Mutating a minibinder against a Liquorilactobacillus protein acetyllysine N-acetyltransferase

The target is a protein acetyllysine N-acetyltransferase from Liquorilactobacillus, or possibly one domain of it.

Target sequence: MSINQLDQFMQLLIHSKSTVVITGAGISTACGYPDLDKMNEITIKHTQNKQPLMQILTNRFAQQNPTDFYRLYRLTHFRPEVLPSASHQILTELEKRKLITGIITFNLDYLHTLAGAKRVIEYWGSINDNYCIAHHHRFDLNYIQDNTVPYCPIDNSLILPIFVMRNMVALKAAVTAGRQLIKQADLLIVMGTKLHHGLIPNQAKLIVINDEPIKVPQAVNLFIQNKLDPVLEELLFRLKMKGW

Starting binder sequence: DDDKNKDFDPNDPNPLPFFRRVIAFLLQPPDLSPEKALKHAILLRDWQAKEYGEAAVPSKEEVKKTLEDFLEEQ

Modelled complex:
């Protein structure tokens, strides 16, 4: 990345009245989470009938095989011991400095919140969003961590993560909140994710940070091809040097 | 409303809505290209076809069409 790109990034950020950050798996790959291909290898290897990841994540599988579901879940998506990356921590710092107004994430890992960010919109919820099947009492990730196969203490029904219970439907309230936040933004920063049409308003300026080029439906004002941590570390250093 | 969010059901004569949701989930980050999303959707289809029969799942062509339609609608 060039010195000019970092200066342009800083100038776009400082002059924005409302900046929204959109994150995907790329912000978490340095944290030790397996990607979907690896998760699929794990579930095939650890099931007698070679079940792919997407079968394991069905409500049907989880309810019929709760012990196997939670064993596989802890090998794939449920990694509460994983610590936030430098990028997660820096986004929290930018939020504290009022340089970003919110984070929209497609990730399930809860790492933005663990890093201290306050305005995090999770389109599919996270590993912190768990409900019993009988009456939908809510349980956090600590309850899942402490109970190998978690059952509700009130109604004795199985507890499942929200994205399994909802059969892979994005959370309507989260999508609505995210669209409102995007609509009000004059700057969008997309990190470690591929974009879909319809997520980006035409009038917002767009920064893309990704280690590979991505195809987007609109003009990109700044594309930085690099890993996220070095880009954000240098950005924060320069912001501090300027008194932000 | 519950029918819109229905779990996979091998006896449902219309398996496409469930697979459309799988595709939507797979096309969100992480790192999935349309090619990888198709790969994982086909892996699921093939496993379910073997377990529950071809009538329980869309054809490979229907899965591919569903992905293409989703990308055009976006």
């Amino acid at each position: 990345m060039s010195i000019n790109q970092l200066d342009q990034f800083m100038q776009l950020l400082i002059h924005s009245k409302s900046t929204v950050v959109i994150t995907g798996a790329g912000i978490s790959t340095a944290c030790g989470y397996p990607d979907l291909d690896k998760m699929n290898e794990i579930t095939i290897k650890h099931t007698q009938n070679k079940q792919p990841l997407m079968q394991i994540l069905t409500n049907r599988f989880a309810q019929q095989n709760p012990t196997d579901f939670y064993r596989l879940y802890r090998l794939t998506h449920f990694r509460p011991e994983v610590l936030p990356s430098a990028s997660h921590q820096i986004l929290t710092e930018l939020e504290k400095r009022k340089l970003i107004t919110g984070i929209i994430t497609f990730n399930l890992d809860y790492l933005h919140t663990l890093a201290g960010a306050k305005r995090v919109i999770e389109y599919w919820g996270s590993i912190n969003d768990n409900y019993c099947i009988a009456h939908h009492h809510r349980f956090d990730l600590n309850y899942i961590q402490d109970n190998t196969v978690p059952y509700c203490p009130i109604d004795n029904s199985l507890i499942l993560p929200i994205f399994v219970m909802r059969n892979m439907v994005a959370l309507k309230a989260a999508v609505t909140a995210g669209r409102q936040l995007i609509k009000q933004a004059d700057l969008l920063i997309v990190m470690g994710t591929k974009l879909h049409h319809g997520l980006i308003p035409n009038q917002a300026k767009l920064i893309v940070i990704n280690d590979e080029p991505i195809k987007v439906p609109q003009a990109v004002n700044l594309f930085i091809q690099n890993k996220l941590d070095p880009v954000l570390e240098e950005l924060l250093f320069r912001l501090k040097m300027k008194g932000w | 409303d519950d029918d819109k969010n229905k779990d996979f059901d091998p006896n449902d004569p219309n398996p496409l809505p469930f697979f459309r949701r799988v595709i939507a989930f797979l096309l969100q980050p992480p790192d999935l290209s349309p090619e990888k999303a198709l790969k994982h959707a086909i892996l699921l289809r093939d496993w379910q076809a073997k377990e529950y029969g071809e009538a329980a799942v869309p054809s490979k062509e229907e899965v591919k069409k569903t992905l293409e339609d989703f990308l055009e609608e976006q």

All structures and binding effects described here are computed, and none has been checked by experiment.

The Val63→Ile variant of the binder is predicted to gain affinity. Position 63 is in the binder's third helix, and neither side chain keeps up a contact with the target. Elsewhere, binder Leu26 comes to rest against target Leu36, and binder Gln74 meets target His196 and hydrogen bonds to its backbone. The extra methyl group might adjust how the helices settle together, but no direct contact explains the gain. This variant becomes the current lead.

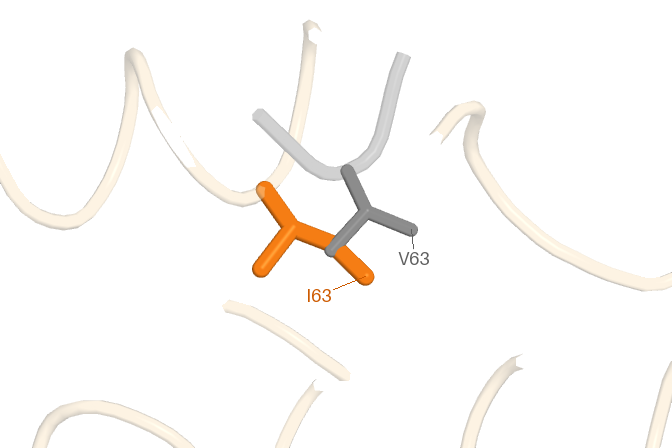
Val63→Ile is shown with the old side chain in gray and the new one in orange; target residues, blue in close-ups, are too distant to appear here. Here and below, any dashes link polar atoms that lie close in one sampled model; the description keeps to bonds found in a majority of the models.

It would seem that Arg21→Met + Lys36→His leaves predicted affinity for the target higher. In the binder's first helix, Arg21 hydrogen bonds to the backbone of target Asn167 and lies against target Met168, whereas methionine sits against target Asn167 and Val169. In the second helix, histidine replaces the lysine's salt bridge to target Asp37 with a hydrogen bond. A nonpolar side chain may suit the surface around that valine, but the whole binder also shifts, and neither mutation can be credited separately. Both go into the current lead.

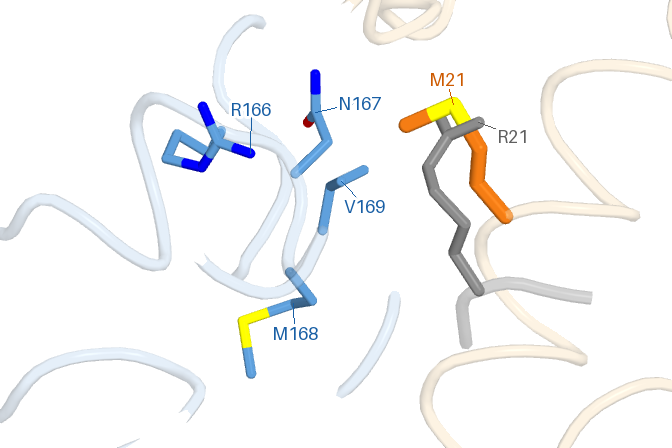
Arg21→Met is shown beside target Arg166, Asn167, Met168 and Val169.

What is modeled in this case is Phe18→Arg + Leu32→Phe, and it appears to impair binding severely. Binder Phe18, in the first helix, rests on target Thr58, while arginine finds no lasting partner. Binder Leu32, in the loop after that helix, sits against target Leu36, while phenylalanine only grazes target Lys194. Each mutation gives up nonpolar packing, so either could be responsible. The current lead stays.

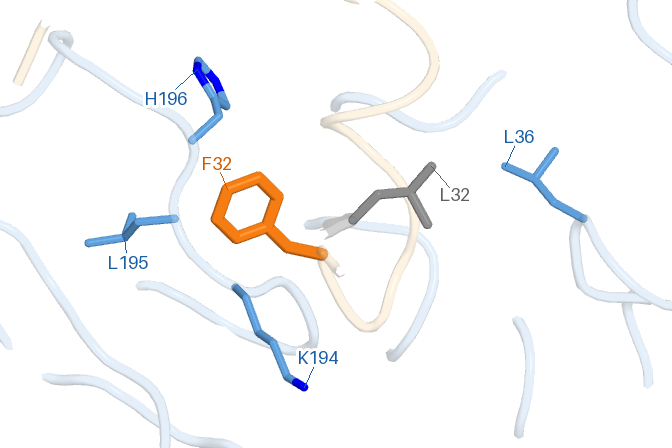
Leu32→Phe is shown with target Leu36, Lys194, Leu195 and His196.

The Pro10→Glu + His40→Gln variant is predicted to lose a great deal of affinity. In the binder's N-terminal loop, Pro10 lies against target Arg60. Glutamate forms a salt bridge with that arginine, but binder Phe8 loses touch with it. In the second helix, glutamine keeps the histidine's hydrogen bond to target Asp37 but not its packing against target Leu36 and Asn40. The new charge pair apparently cannot make up for the lost packing, or perhaps for the lost stiffness of proline. Neither mutation is kept.

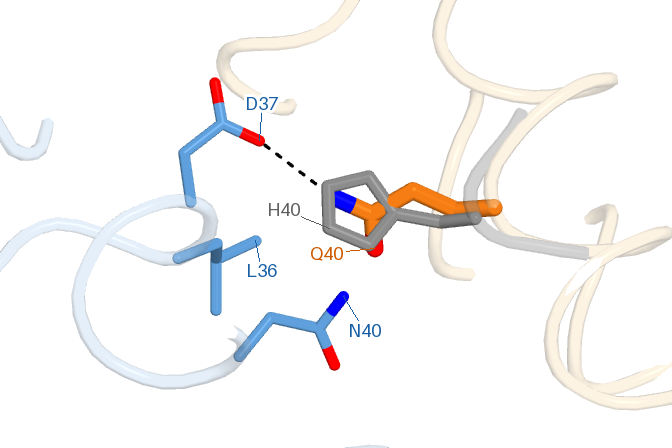
His40→Gln is shown next to target Leu36, Asp37 and Asn40.

Asp1→Leu + His36→Phe would seem to leave modeled affinity much lower. The binder's first residue stays clear of the target in either form. At binder position 36, phenylalanine lies against target Leu36 and Asp37 but cannot hydrogen bond to the aspartate as histidine does. Covering a carboxylate with a nonpolar ring is the likelier cause, although the two mutations are not tested apart. The current lead is unchanged.

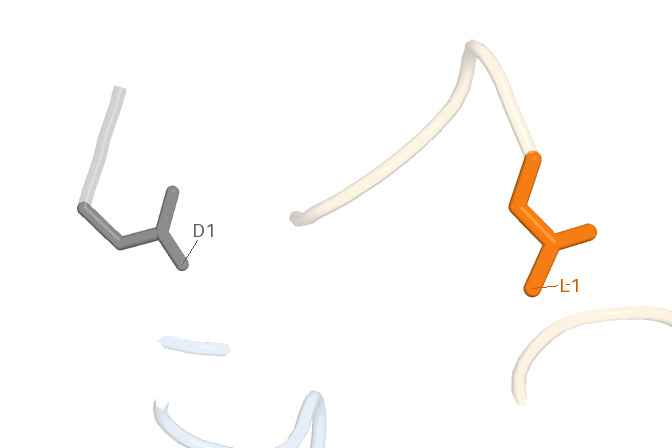
Asp1→Leu is shown with the old binder laid onto the new pose and no target residue near enough to draw.

Here the model is of Pro30→Gly + His36→Lys, and it appears to enhance binding. Binder Pro30, in the loop between the first two helices, touches target Phe106 and Leu195, while glycine merely brushes target Leu36. Lysine, the starting residue at binder position 36, restores the salt bridge to target Asp37. The gain could come from that charge pair, from a more flexible loop that lets neighboring residues settle, or from both. The pair is carried forward in the current lead.

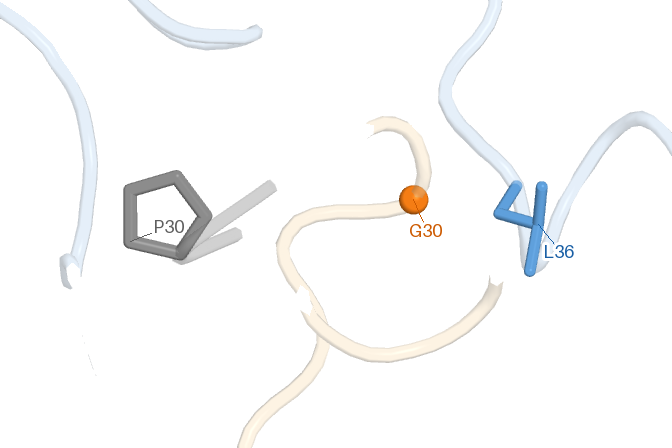
Pro30→Gly is shown near target Leu36, with the old binder laid onto the new pose.

The Asp7→Asn + Phe70→Ile variant is expected to lose affinity. Binder Asp7, in the N-terminal loop, hydrogen bonds to the backbone of target Asn59 and Arg60 and nestles against them and target Asn167. Asparagine makes only a hydrogen bond to that Asn167, perhaps because a neutral amide is a weaker partner for backbone NH groups than a carboxylate. In the third helix, isoleucine still touches target His197, but the hydrogen bond from the binder's backbone at position 70 is gone. Either loss may matter, and both mutations are dropped.

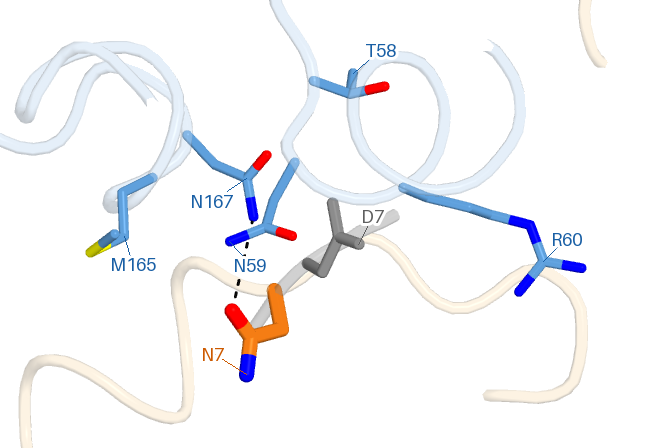
Asp7→Asn is shown among target Thr58, Asn59, Arg60, Met165 and Asn167.

It would seem that Asp2→Glu + Asp3→Met leaves predicted affinity about where it was. At the binder's N-terminal tip, Asp2 skims target Lys172 and the backbone of Asp3 hydrogen bonds to target Arg166. Neither replacement holds on to the target, which suggests that these peripheral contacts are worth little. The current lead is retained.

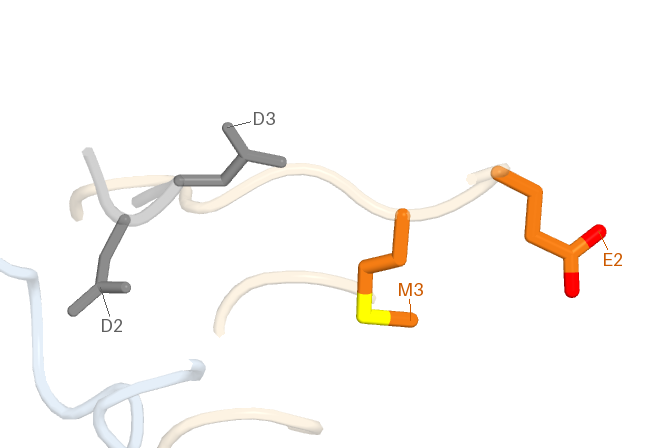
Asp2→Glu + Asp3→Met is shown with the old binder laid onto the new pose and no target residue within drawing range.

Modeling Asp31→Tyr + Trp47→Val suggests that it impairs binding sharply. In the current lead, binder Asp31 follows the loop glycine and fits against target Ala25, Thr193 and Lys194, with hydrogen bonds to the threonine and lysine and a salt bridge to the latter. Tyrosine covers the same patch and reaches target Gly26 and Gly192, but makes none of those polar bonds. In the second helix, binder Trp47 spans target Gln51, Pro52 and Gln55 and hydrogen bonds to the backbone of target Asn49, while the much smaller valine reaches only the proline. Both sites plausibly contribute, and the variant is set aside.

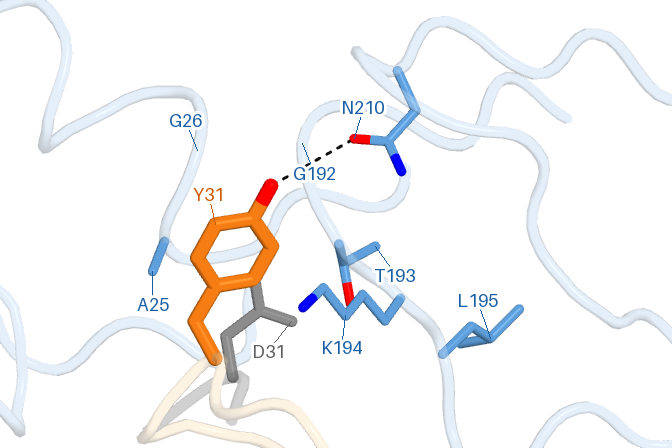
Asp31→Tyr is shown with target residues including Ala25, Gly26, Gly192, Thr193 and Lys194.

The Asp31→Leu variant loses affinity in the prediction. Leucine is close to aspartate in shape, but its side chain has no charge and cannot hydrogen bond. It leaves target Thr193 and Lys194 and leans on target Leu36 instead. As a single mutation, it suggests that a new greasy contact is a poor trade for this polar network. The current lead keeps its aspartate.

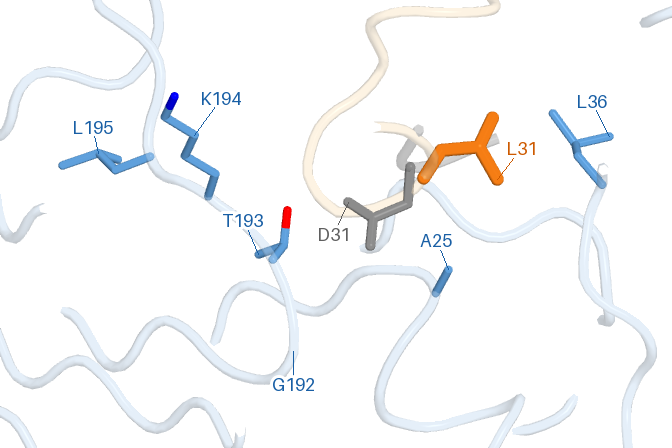
Asp31→Leu is shown with target residues including Ala25, Leu36, Thr193 and Lys194.

Asp7→Glu + Gln48→Tyr would seem to leave computed affinity lower. Glutamate preserves the charge at binder position 7, yet it loses the hydrogen bonds to the backbone of target Asn59 and Arg60 and makes only glancing contact with target Arg60 and Asn167. The extra methylene may overshoot the site, and binder Phe8 and Pro10 come away from the arginine too. In the second helix, tyrosine lies against target Gln55 without the hydrogen bond that binder Gln48 makes. The cost cannot be divided between the mutations, and neither is adopted.

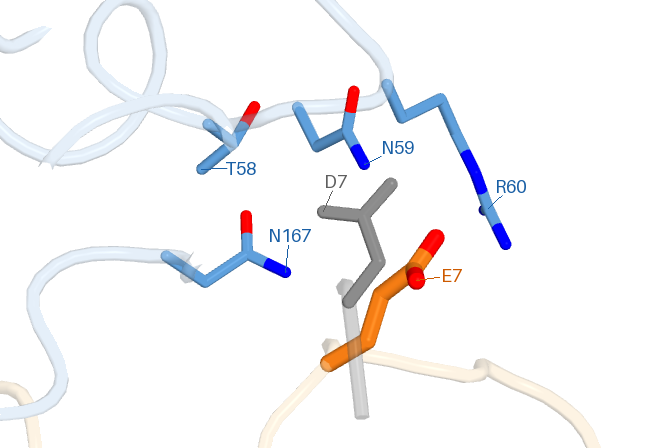
Asp7→Glu is shown beside target Thr58, Asn59, Arg60 and Asn167.

What is modeled next is Asp31→Tyr + Gln48→Leu, and it appears to weaken binding greatly. This time the tyrosine lies against target Leu36 and Phe106, again without the aspartate's bonds to target Thr193 and Lys194. Leucine at binder position 48 cannot reproduce the hydrogen bond to target Gln55 and hardly reaches it. Losing polar anchors in separate places could account for the size of the drop. The current lead stands.

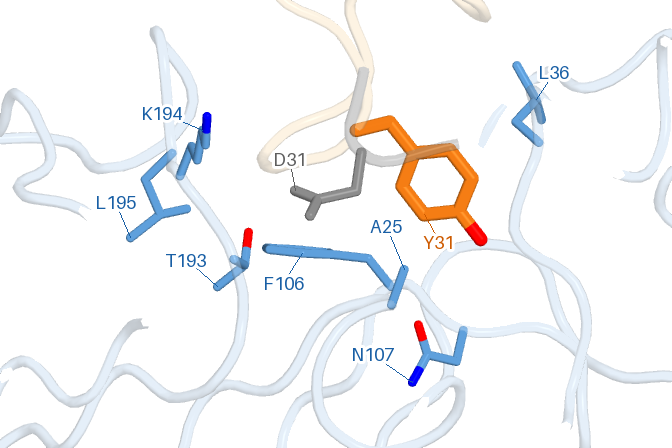
Asp31→Tyr is shown with target residues including Leu36, Phe106, Thr193 and Lys194.

The Lys4→Ala + Glu73→Arg variant is predicted to keep roughly the same affinity. Binder Lys4 only brushes target Met165, Arg166 and Val169, and alanine settles against the arginine. Near the binder's other end, position 73 has faint contact with target His197 whichever charge it carries. Neither side chain seems to bear much of the interface, and the mutations are not taken up.

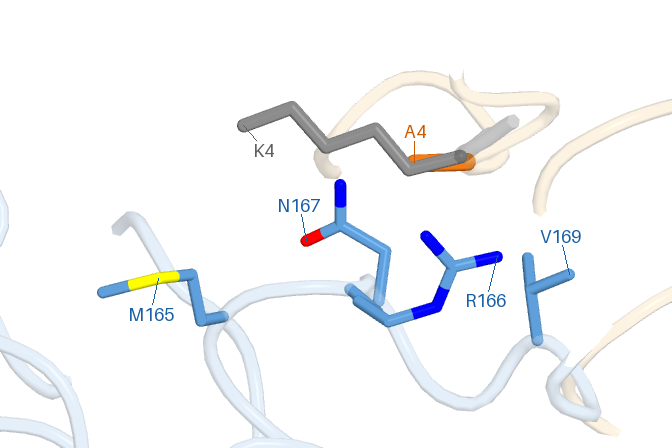
Lys4→Ala is shown near target Met165, Arg166, Asn167 and Val169.

It would seem that Asp31→Tyr alone leaves predicted affinity lower. The bonds to target Thr193 and Lys194 disappear, and here the tyrosine finds no stable place on the target. Its contacts differ in each variant that carries it, so the missing aspartate network is the common thread. The loss is smaller than when Trp47→Val or Gln48→Leu accompanies it, which implies that each of those adds a cost, at least alongside the tyrosine. The current lead remains.

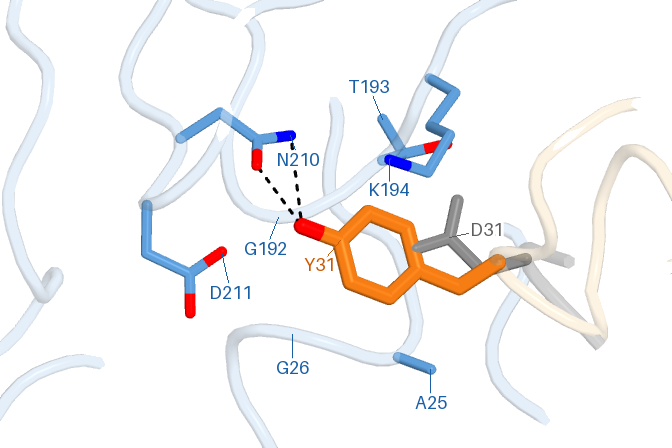
Asp31→Tyr is shown with target residues including Ala25, Thr193, Lys194, Asn210 and Asp211.

In the model of Lys6→Ile + Met21→Trp, binding appears essentially unaffected. Isoleucine in the binder's N-terminal loop sits against target Asn167, which lysine only skims. Tryptophan exchanges the methionine's contact with target Val169 for target Met54, Leu57 and Trp124, plus a hydrogen bond to the backbone of target Met168. Meanwhile, binder Phe25 loses that Met168, and binder Gln28 and Phe70 lose their hydrogen bonds with target His197. The local gains may be offset by these losses, and the variant is not carried forward.

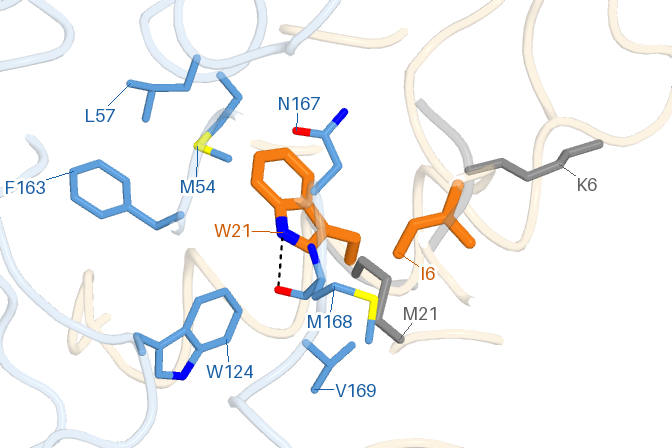
Lys6→Ile + Met21→Trp is shown with target residues including Met54, Leu57, Trp124, Asn167 and Met168.

The Met21→Arg + Lys36→Thr variant is predicted to lose affinity. Arginine at binder position 21 keeps the contact with target Val169 and regains its hydrogen bond to the backbone of target Asn167. Threonine at binder position 36 is short and neutral, so the salt bridge to target Asp37 dwindles to a faint touch. Binder Asp31 also loses its hydrogen bond to target Thr193. The missing salt bridge is a reasonable suspect, as is a charge on a partly nonpolar surface, but neither is isolated. Both mutations are discarded.

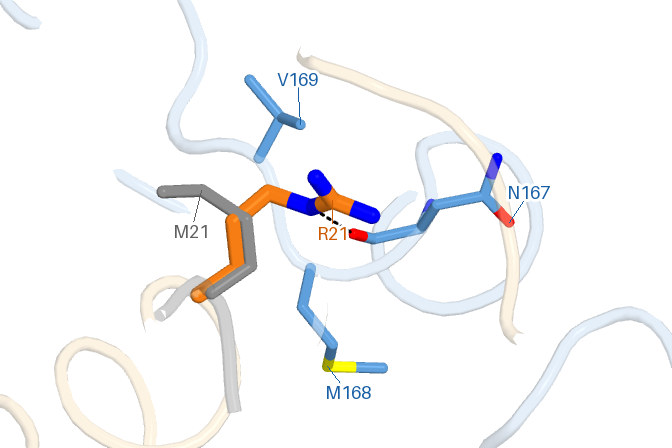
Met21→Arg is shown beside target Asn167, Met168 and Val169.

The best design overall is therefore the starting binder with Arg21→Met + Pro30→Gly + Val63→Ile, position 36 having returned to lysine. It is predicted to bind far better than the start, and its interface is modeled with confidence.

Final binder sequence: DDDKNKDFDPNDPNPLPFFRMVIAFLLQPGDLSPEKALKHAILLRDWQAKEYGEAAVPSKEEIKKTLEDFLEEQ

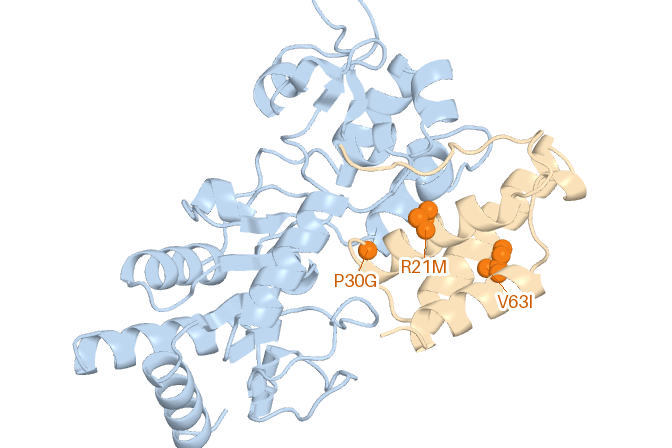
The final complex is shown with the target in pale blue, the binder in pale orange and the side chains that differ from the start as orange spheres.

Against this target, the predictions favor a nonpolar center surrounded by well-fitted polar anchors. In the center, binder Phe18, Val22, Phe25 and Leu26 cover a target surface that includes Met54, Thr58, Trp124 and Met168, although of these only Phe18 is ever mutated. Beside them, binder position 21 appears to accept methionine or tryptophan. The best-supported anchor is binder Asp31 against target Thr193 and Lys194, where leucine and tyrosine each lower predicted affinity on their own. Isoleucine at binder position 63 is also favored on its own, for reasons the contacts leave open.

With the weaker evidence of paired mutations, the predictions favor a short carboxylate at binder position 7 for the backbone of target Asn59 and Arg60, and lysine or histidine at binder position 36 for target Asp37. They also favor keeping binder His40 by that aspartate, binder Leu32 on target Leu36, and binder Trp47 and Gln48 along the target stretch from Asn49 to Gln55, together with the binder's loop residues Pro10 and Gly30. The changes tried at binder positions 2 to 4 and 73 make little predicted difference. What the predictions argue against is trading a polar anchor for a hydrophobic side chain, removing a well-seated aromatic ring, or assuming that a new contact is a gain without checking what it displaces.